Fitting a helical minibinder to the HigB toxin of Pseudomonas

The site on this type II toxin-antitoxin family toxin poses a problem of mixed chemistry. Nonpolar side chains on its strands lie beside charged and polar ones, so a binder must cover a greasy surface while accommodating neighbors that prefer water. Every structure and binding outcome here comes from computation, with nothing measured.

Target sequence: MRLIGREKLTPLQGKGDRAEKWLRGWVAEIISAHWKQPADVNEQFPNSSLKGDGVFHFPVESCGVAIQLMIAFPQGVALITDLISEDKHEH

Starting binder, 87 residues: NEEEEEEEEEIKEKVEAVEDILKSKKEKPSFSELKILIVILADMIESGQEEIFRFLTKRVKKALSKNPEMRKKFDKLLKEYMKERAQ

A model of the two together, with the target as the first chain:
Amino acid sequence: MRLIGREKLTPLQGKGDRAEKWLRGWVAEIISAHWKQPADVNEQFPNSSLKGDGVFHFPVESCGVAIQLMIAFPQGVALITDLISEDKHEH
Amino acid sequence: NEEEEEEEEEIKEKVEAVEDILKSKKEKPSFSELKILIVILADMIESGQEEIFRFLTKRVKKALSKNPEMRKKFDKLLKEYMKERAQ
């Protein structure tokens, strides 16, 4: 996939070595991926959540944050749009 | 310098993504494709790239010219997203 918008990951820098290692692996896996359909994303990242219309949330290990990724499958484009705060008070 | 070169590459990647989506020659881009176009356009304004923003906006509107409903939807969504980002 063409991963675009990596500058939006800057707030996750310095969240700890585990988070930074996870992020490097996450980036590398997406760049190498050839996702053709939404199911391919969840197959590679079982903890990812499809929010509809090509929008995915990826929980970042131990950070309380998810990365929002928007995917155009025909063009192989994956855009990082936002960091989403996860509310830990959900039941 | 290094910061300017990184910013220029980020802009180039986003412009190329818009062009790839528009080159698909679809009369109706998917909703996810439309959202990606909108986010990239908002990024151009936020990074001070007004000339690129205007250029790409014209390209998108021209590509949607044969689909007035989709063009109206694009205009509405862009306006709403820009308002949210400005807060």

The binder meets the target mainly through its first two helices. The site includes the target's strand residues Arg2, Ile4, Met70, Ile71, Ala72, Val77, Leu79 and Thr81, helical Glu7, Lys8 and Gln75, and loop residues Asp53 and Gly54. All edits are to the binder, and each mutant is compared with the reference, the best design so far.

The first mutant is E10L/A17E, in helix 1, where Glu10 rests against the target's like-charged Glu7 and Ala17 against its Val77. Predicted affinity falls sharply. No reliable bound arrangement emerges, so there are no new contacts to read. A charged glutamate facing nonpolar strand residues is a plausible cause, though the edits are not separated.

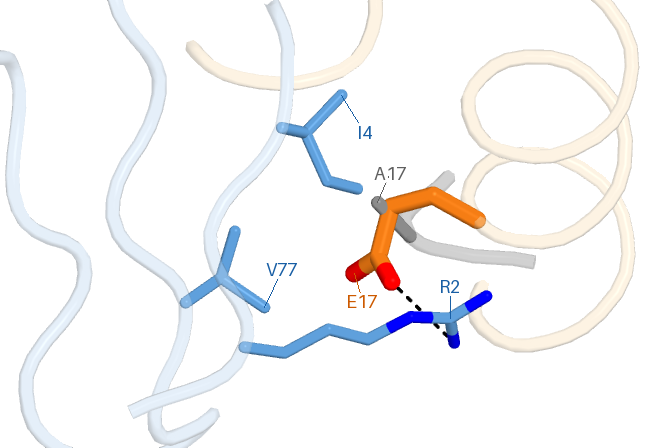
A17E near target Arg2, Ile4 and Val77, with the old side chain gray, the new one orange and target residues blue. Each close-up shows one of several predicted models, with close polar atoms joined by dashes; some don't hold up in repeat predictions, and the text doesn't count them.

F31K/D43E alters helix 2, where Phe31 lies on target Asp53 and Asp43 forms a salt bridge with target Lys8, close to Glu7. Modelled binding worsens. Lys31 still touches Asp53, without a salt bridge, and Glu43 keeps the bridge, but the binder's Ala17 and Ile21 lose their contacts with target Val77 and Gln75. Why helix 1 loosens is unclear.

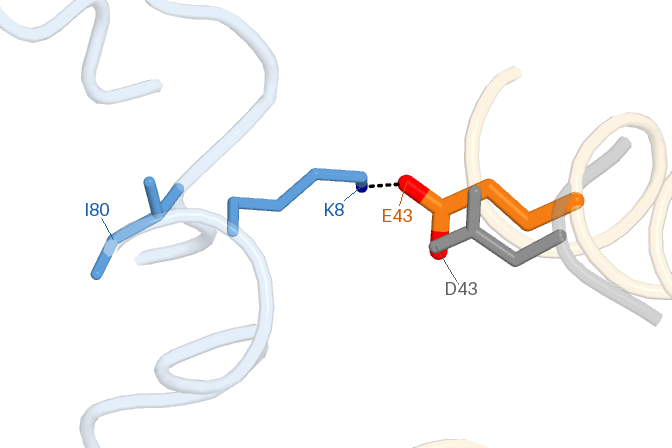
D43E with target Lys8 and Ile80.

The binder is next changed by F31L/I40L, replacing the ring on target Asp53 and a helix 2 isoleucine that only grazes target Leu79. What follows is a predicted enhancement of binding, and this mutant becomes the reference. Leu31 keeps the Asp53 contact, Leu40 settles onto Leu79, and binder Ser24 reaches target Gln75. Leucine, branching farther from the backbone, may fill the gap at position 40 better, although either edit could contribute.

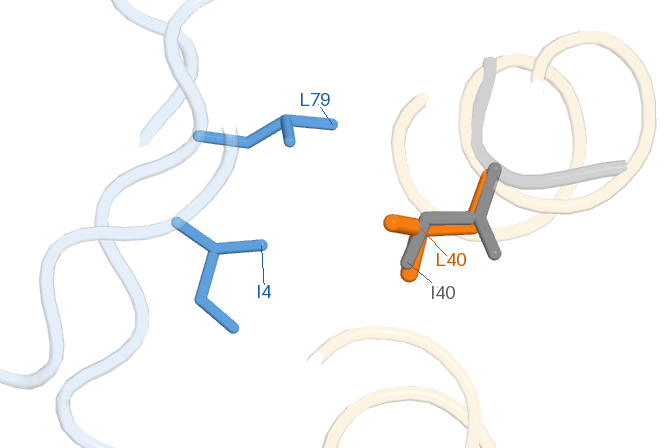
I40L with target Ile4 and Leu79.

In L31K/R85L, Leu31 starts on target Asp53, while Arg85, in helix 4, has no lasting contact. The pair likely disfavors complex formation. Lys31 stays against Asp53, Leu85 makes no stable contact, and binder Ser24 leaves target Gln75. Both mutants with Lys31 fare worse, suggesting that a nearby acid is not enough to make lysine useful here.

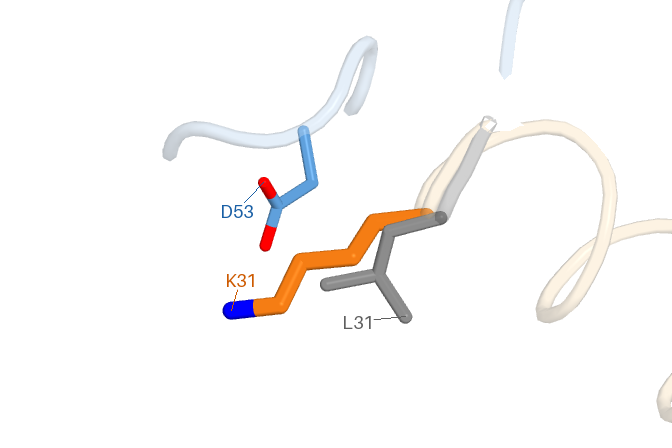
L31K with target Asp53.

I21T/S32F replaces Ile21, which leans on target Gln75 from helix 1, and Ser32, which touches target Asp53 from helix 2. This variant is predicted to bind the target worse. Phe32 spreads over Asp53, Gly54, Met70, Ile71 and Ala72, but Thr21 holds nothing, and the binder's Ser24, Leu31 and Ile36 each lose a contact, though Ile36 gains target Leu79. The ring may crowd its neighbors, or the shorter threonine may cost more than the ring adds.

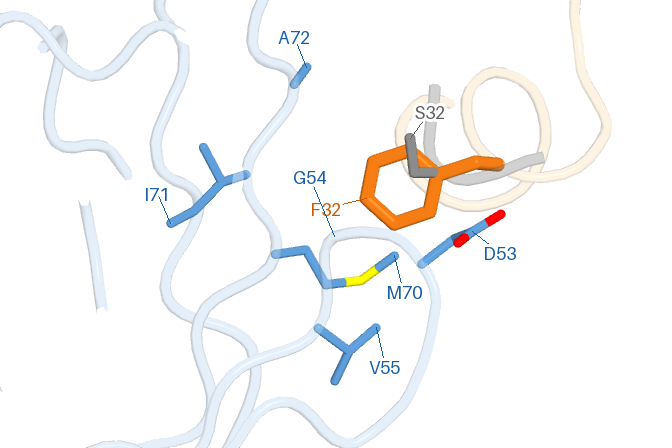
S32F with target Asp53, Gly54, Met70, Ile71 and Ala72.

I36Y/D43N involves two helix 2 residues: Ile36 on the target's Met70, Ile71 and Ala72, and Asp43, paired with its Lys8. The combination seems to diminish predicted affinity greatly. The binder adopts a different pose, in which neither new residue keeps hold of the target. Tyrosine may be too large for the isoleucine's place, and neutral asparagine cannot form the salt bridge.

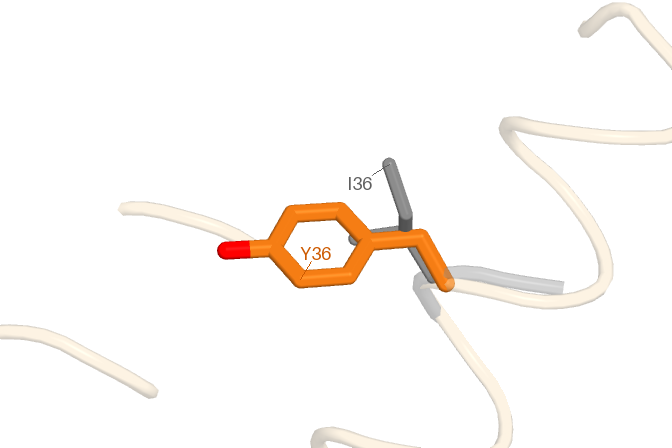
I36Y, with the old binder laid onto the new pose and no target residue near enough to draw.

E10I/E46K replaces Glu10, beside target Glu7, and Glu46, a helix 2 residue without a regular partner. Computed affinity is about maintained, and the reference stays. Ile10 still rests on Glu7 and Lys46 finds no partner. Removing the like-charge pairing brings no evident gain. The tolerance of a nonpolar residue here also points toward A17E as the trouble in the first mutant.

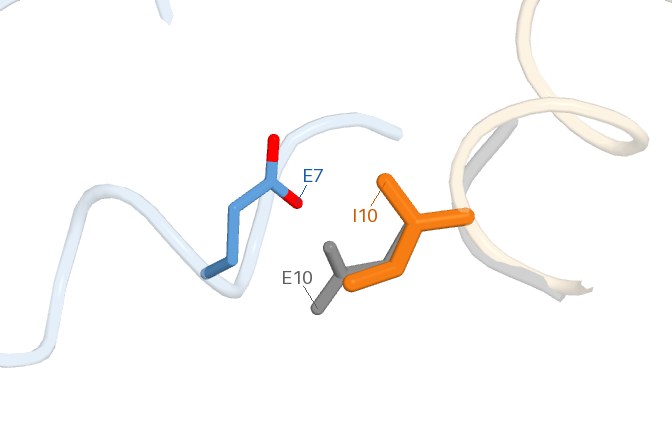
E10I with target Glu7.

Next is S32I/S47I, in helix 2, where Ser32 touches target Asp53 and Ser47 has no steady contact. Predicted binding improves, making this the reference. Ile32 covers Asp53, Gly54 and Met70, while Ile47 stays out of the interface. The gain comes despite binder Lys35 losing its salt bridge to Asp53, and Ser24 and Leu31 losing contacts. Compact nonpolar packing at position 32 is the likelier explanation, though an indirect effect of Ile47 remains possible.

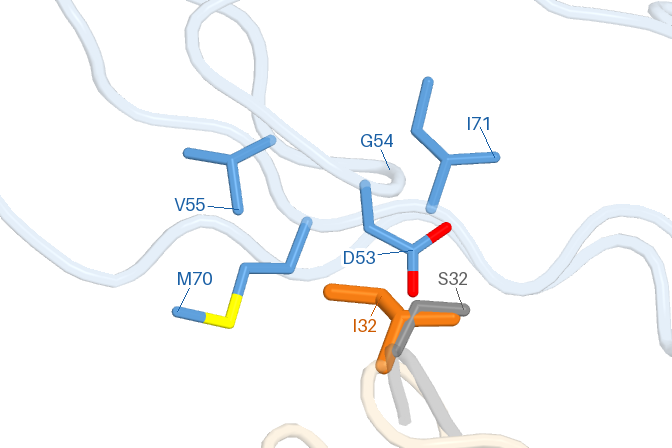
S32I with target Asp53, Gly54, Val55, Met70 and Ile71.

N1S/D20I changes the binder's free N-terminal residue and Asp20, which makes a salt bridge from helix 1 to target Arg2. The modelled result is stronger binding, and both edits pass into the reference. Ser1 remains uninvolved, Ile20 lies against Arg2 and Gln75, and binder Glu33 gains packing against Gln75. An exposed salt bridge often earns little in water, so contact along these long target side chains may be worth more.

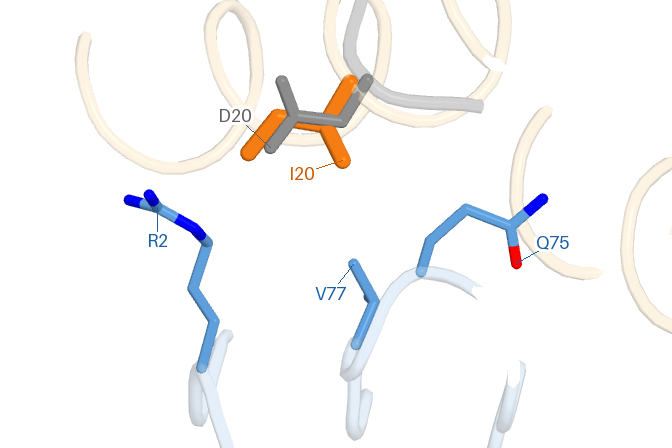
D20I with target Arg2, Gln75 and Val77.

I32L/L40R edits Ile32, on the target's Asp53, Gly54 and Met70, and Leu40, on its Leu79. Together they likely disfavor complex formation strongly. The prediction yields no trustworthy pose. Placing arginine's charge against Leu79 seems the harsher change, but leucine's different shape at position 32 may also matter.

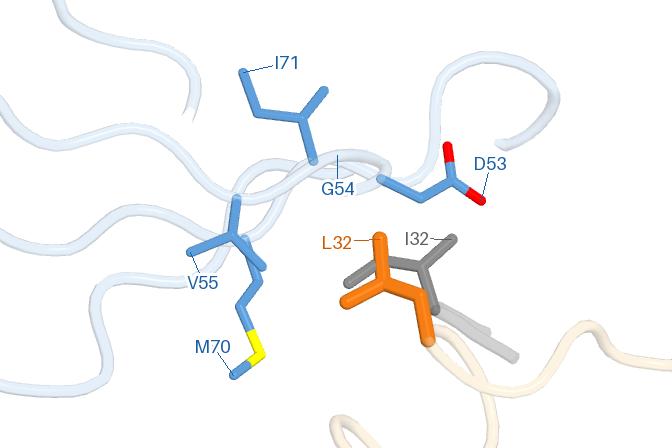
I32L with target Asp53, Gly54, Val55, Met70 and Ile71.

A17N/D43A replaces Ala17, which now sits on target Ile4, and Asp43, the partner of target Lys8. The variant is expected to bind much worse. Asn17 touches Ile4 while binder Lys14 slips off it. Ala43 loses contact, and binder Glu46 takes up Lys8 without rescuing the design. A polar amide against a nonpolar residue and the missing aspartate are both plausible costs.

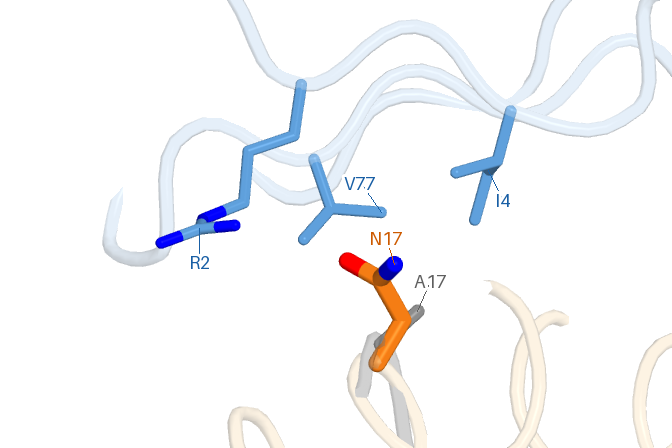
A17N with target Arg2, Ile4 and Val77.

A17L/I36W enlarges Ala17, on target Ile4, and Ile36, on target Met70, Ile71, Ala72 and Leu79. It seems to reduce computed affinity severely. Trp36 keeps those contacts and adds Val77, but Leu17 only brushes Ile4 and Val77. Binder Ile20 loses Arg2 and Gln75, Ile32 loses Gly54, and distant Arg85 pairs with target Asp82. The extra bulk probably props the helices away from the surface.

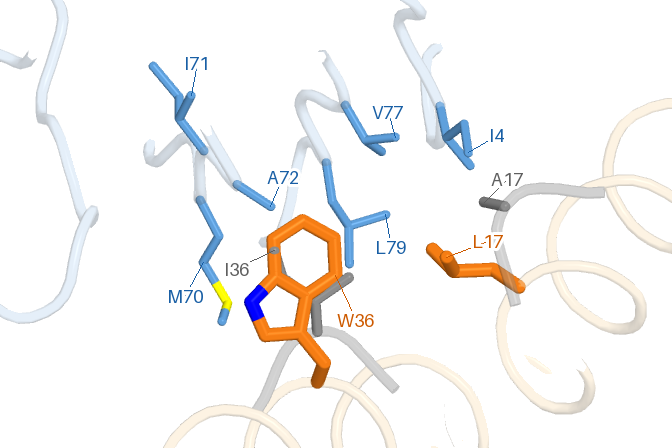
I36W and A17L with target Ile4, Met70, Ile71, Ala72, Val77 and Leu79.

A17G/I20K changes Ala17, on target Ile4, and Ile20, on target Arg2 and Gln75. Predicted affinity is roughly unchanged, so the reference is kept. Gly17 scarcely reaches Ile4 and binder Lys14 leaves it, but Lys20 lies along Arg2 and Val77, and binder Ile21 also meets Val77. Position 17 appears to tolerate shrinking better than growth, and lysine's hydrocarbon stem may stand in for isoleucine.

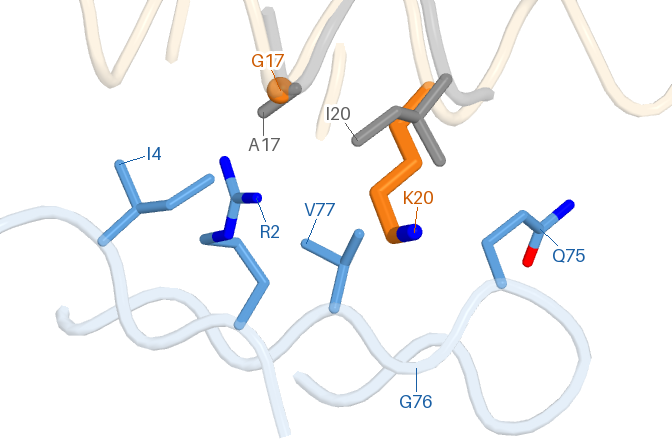
I20K and A17G with target Arg2, Ile4, Gln75 and Val77.

In E13L/I32D, Glu13 of helix 1 begins by skimming target Leu3, Ile4 and Arg6, and Ile32 by covering target Asp53, Gly54 and Met70. Modelled binding worsens greatly. Leu13 hardly touches Ile4. Asp32 hydrogen-bonds to the Gly54 backbone but gives up Met70 and sits beside the like-charged Asp53. Binder Lys35 regains its salt bridge, while Ile36 loses target Leu79. Charge repulsion and lost nonpolar cover probably outweigh the new polar bonds.

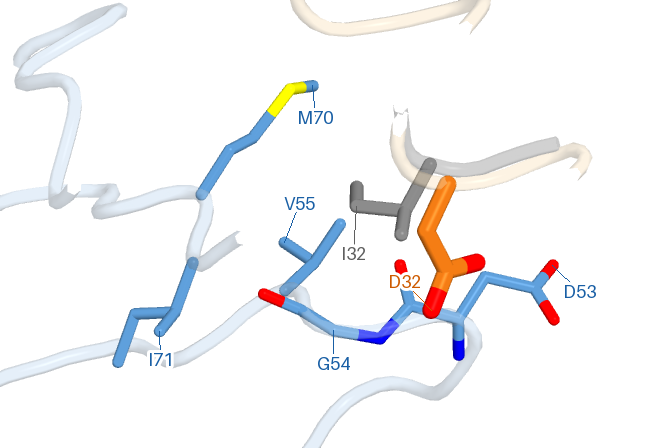
I32D with target Asp53, Gly54, Val55, Met70 and Ile71.

K14H/K35M alters Lys14, which rests on target Ile4 and bridges to Glu7 near Lys8, and Lys35, which grazes target Met70. No net effect on binding is predicted, and neither edit is kept. His14 retains Ile4, Met35 makes only glancing contact, and binder Arg85 pairs with target Asp82. Losing attraction to Glu7 may be offset by losing repulsion from Lys8.

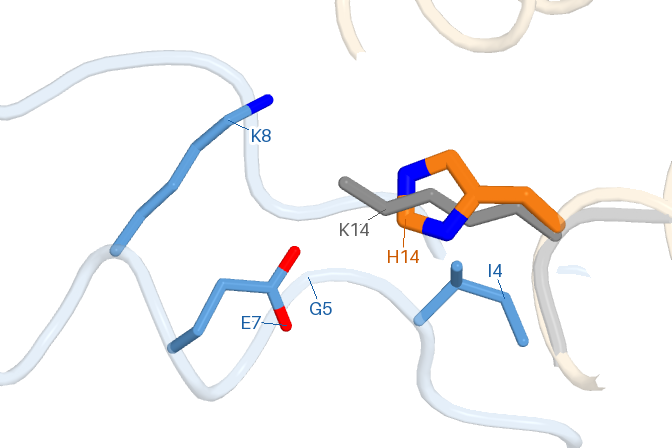
K14H with target Ile4, Gly5, Glu7 and Lys8.

E13D/K14R conserves the charges of Glu13, at the fringe of target Leu3, Ile4 and Arg6, and Lys14, on target Ile4 and Glu7. It likely leaves complex formation about unaffected, and the reference stands. Asp13 touches Ile4, and Arg14 reproduces the lysine's contacts. Binder Ile36 loses target Leu79, while Asp43 moves away from Glu7. This stretch of helix 1 appears forgiving of similar side chains.

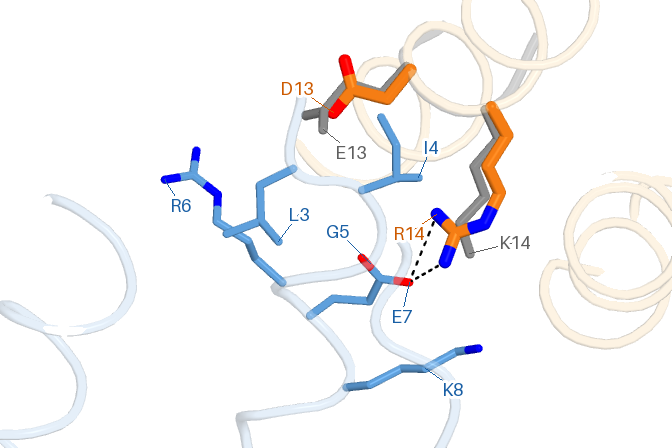
K14R and E13D with target Leu3, Ile4, Arg6, Glu7 and Lys8.

I32K/E33D replaces Ile32, on target Asp53, Gly54 and Met70, and its neighbor Glu33, which both hydrogen-bonds to and lies against target Gln75. The variant is predicted to bind far worse. Lys32 touches Asp53 and bonds to the Ile71 backbone but abandons Gly54 and Met70. The shorter Asp33 keeps only the hydrogen bond, and binder Ile36 loses Ile71. As with Asp32, polar bonding seems a poor substitute for packing.

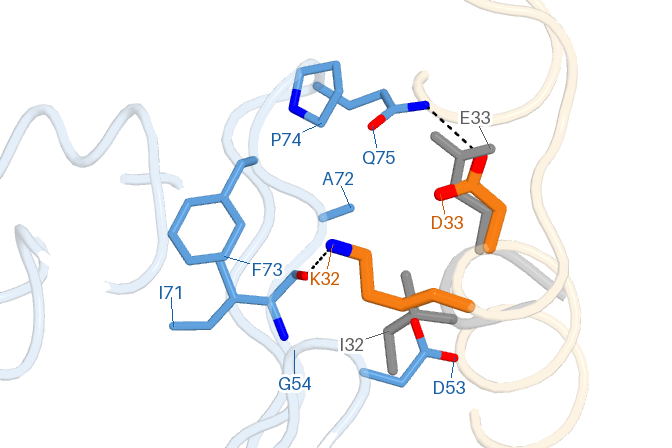
I32K and E33D with target Asp53, Gly54, Ile71, Ala72 and Gln75.

The best design overall is the N1S/D20I mutant, which also carries F31L/I40L and S32I/S47I. Its predicted binding is far better than that of the start, and its interface is modelled with confidence.

Final binder: SEEEEEEEEEIKEKVEAVEIILKSKKEKPSLIELKILIVLLADMIEIGQEEIFRFLTKRVKKALSKNPEMRKKFDKLLKEYMKERAQ

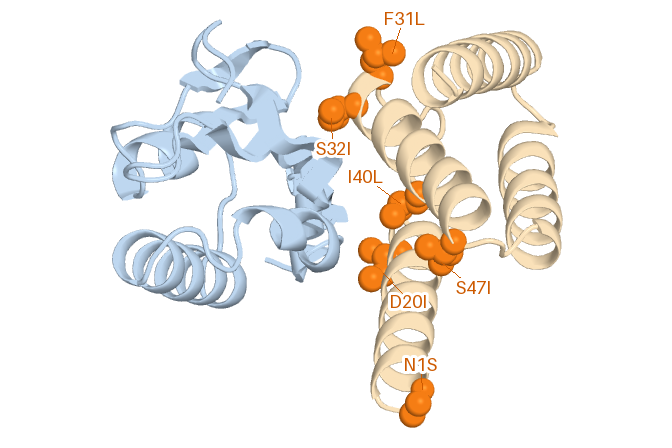
The final complex, target pale blue and binder pale orange, with side chains that differ from the start as orange spheres.

The predictions favor a row of medium-sized aliphatic side chains on binder helix 2: Ile32 over target Gly54 and Met70, Ile36 over Met70, Ile71, Ala72 and Leu79, and Val39 and Leu40 around Leu79. On helix 1 they favor a small residue at position 17, facing target Ile4, and isoleucine or lysine at position 20, along target Arg2. Binder positions 10 and 14 accept some variety.

Around this core, the favored design keeps binder Glu33 and Ser24 hydrogen-bonded to target Gln75, Glu16 paired with target Arg2, and Asp43 paired with target Lys8. Since edits always come in pairs, individual preferences remain inferences. Taken together, the predictions argue against charge at binder positions 32 and 40, aromatic bulk at 36, anything larger than alanine at 17, lysine at 31, and loss of the acid at 43.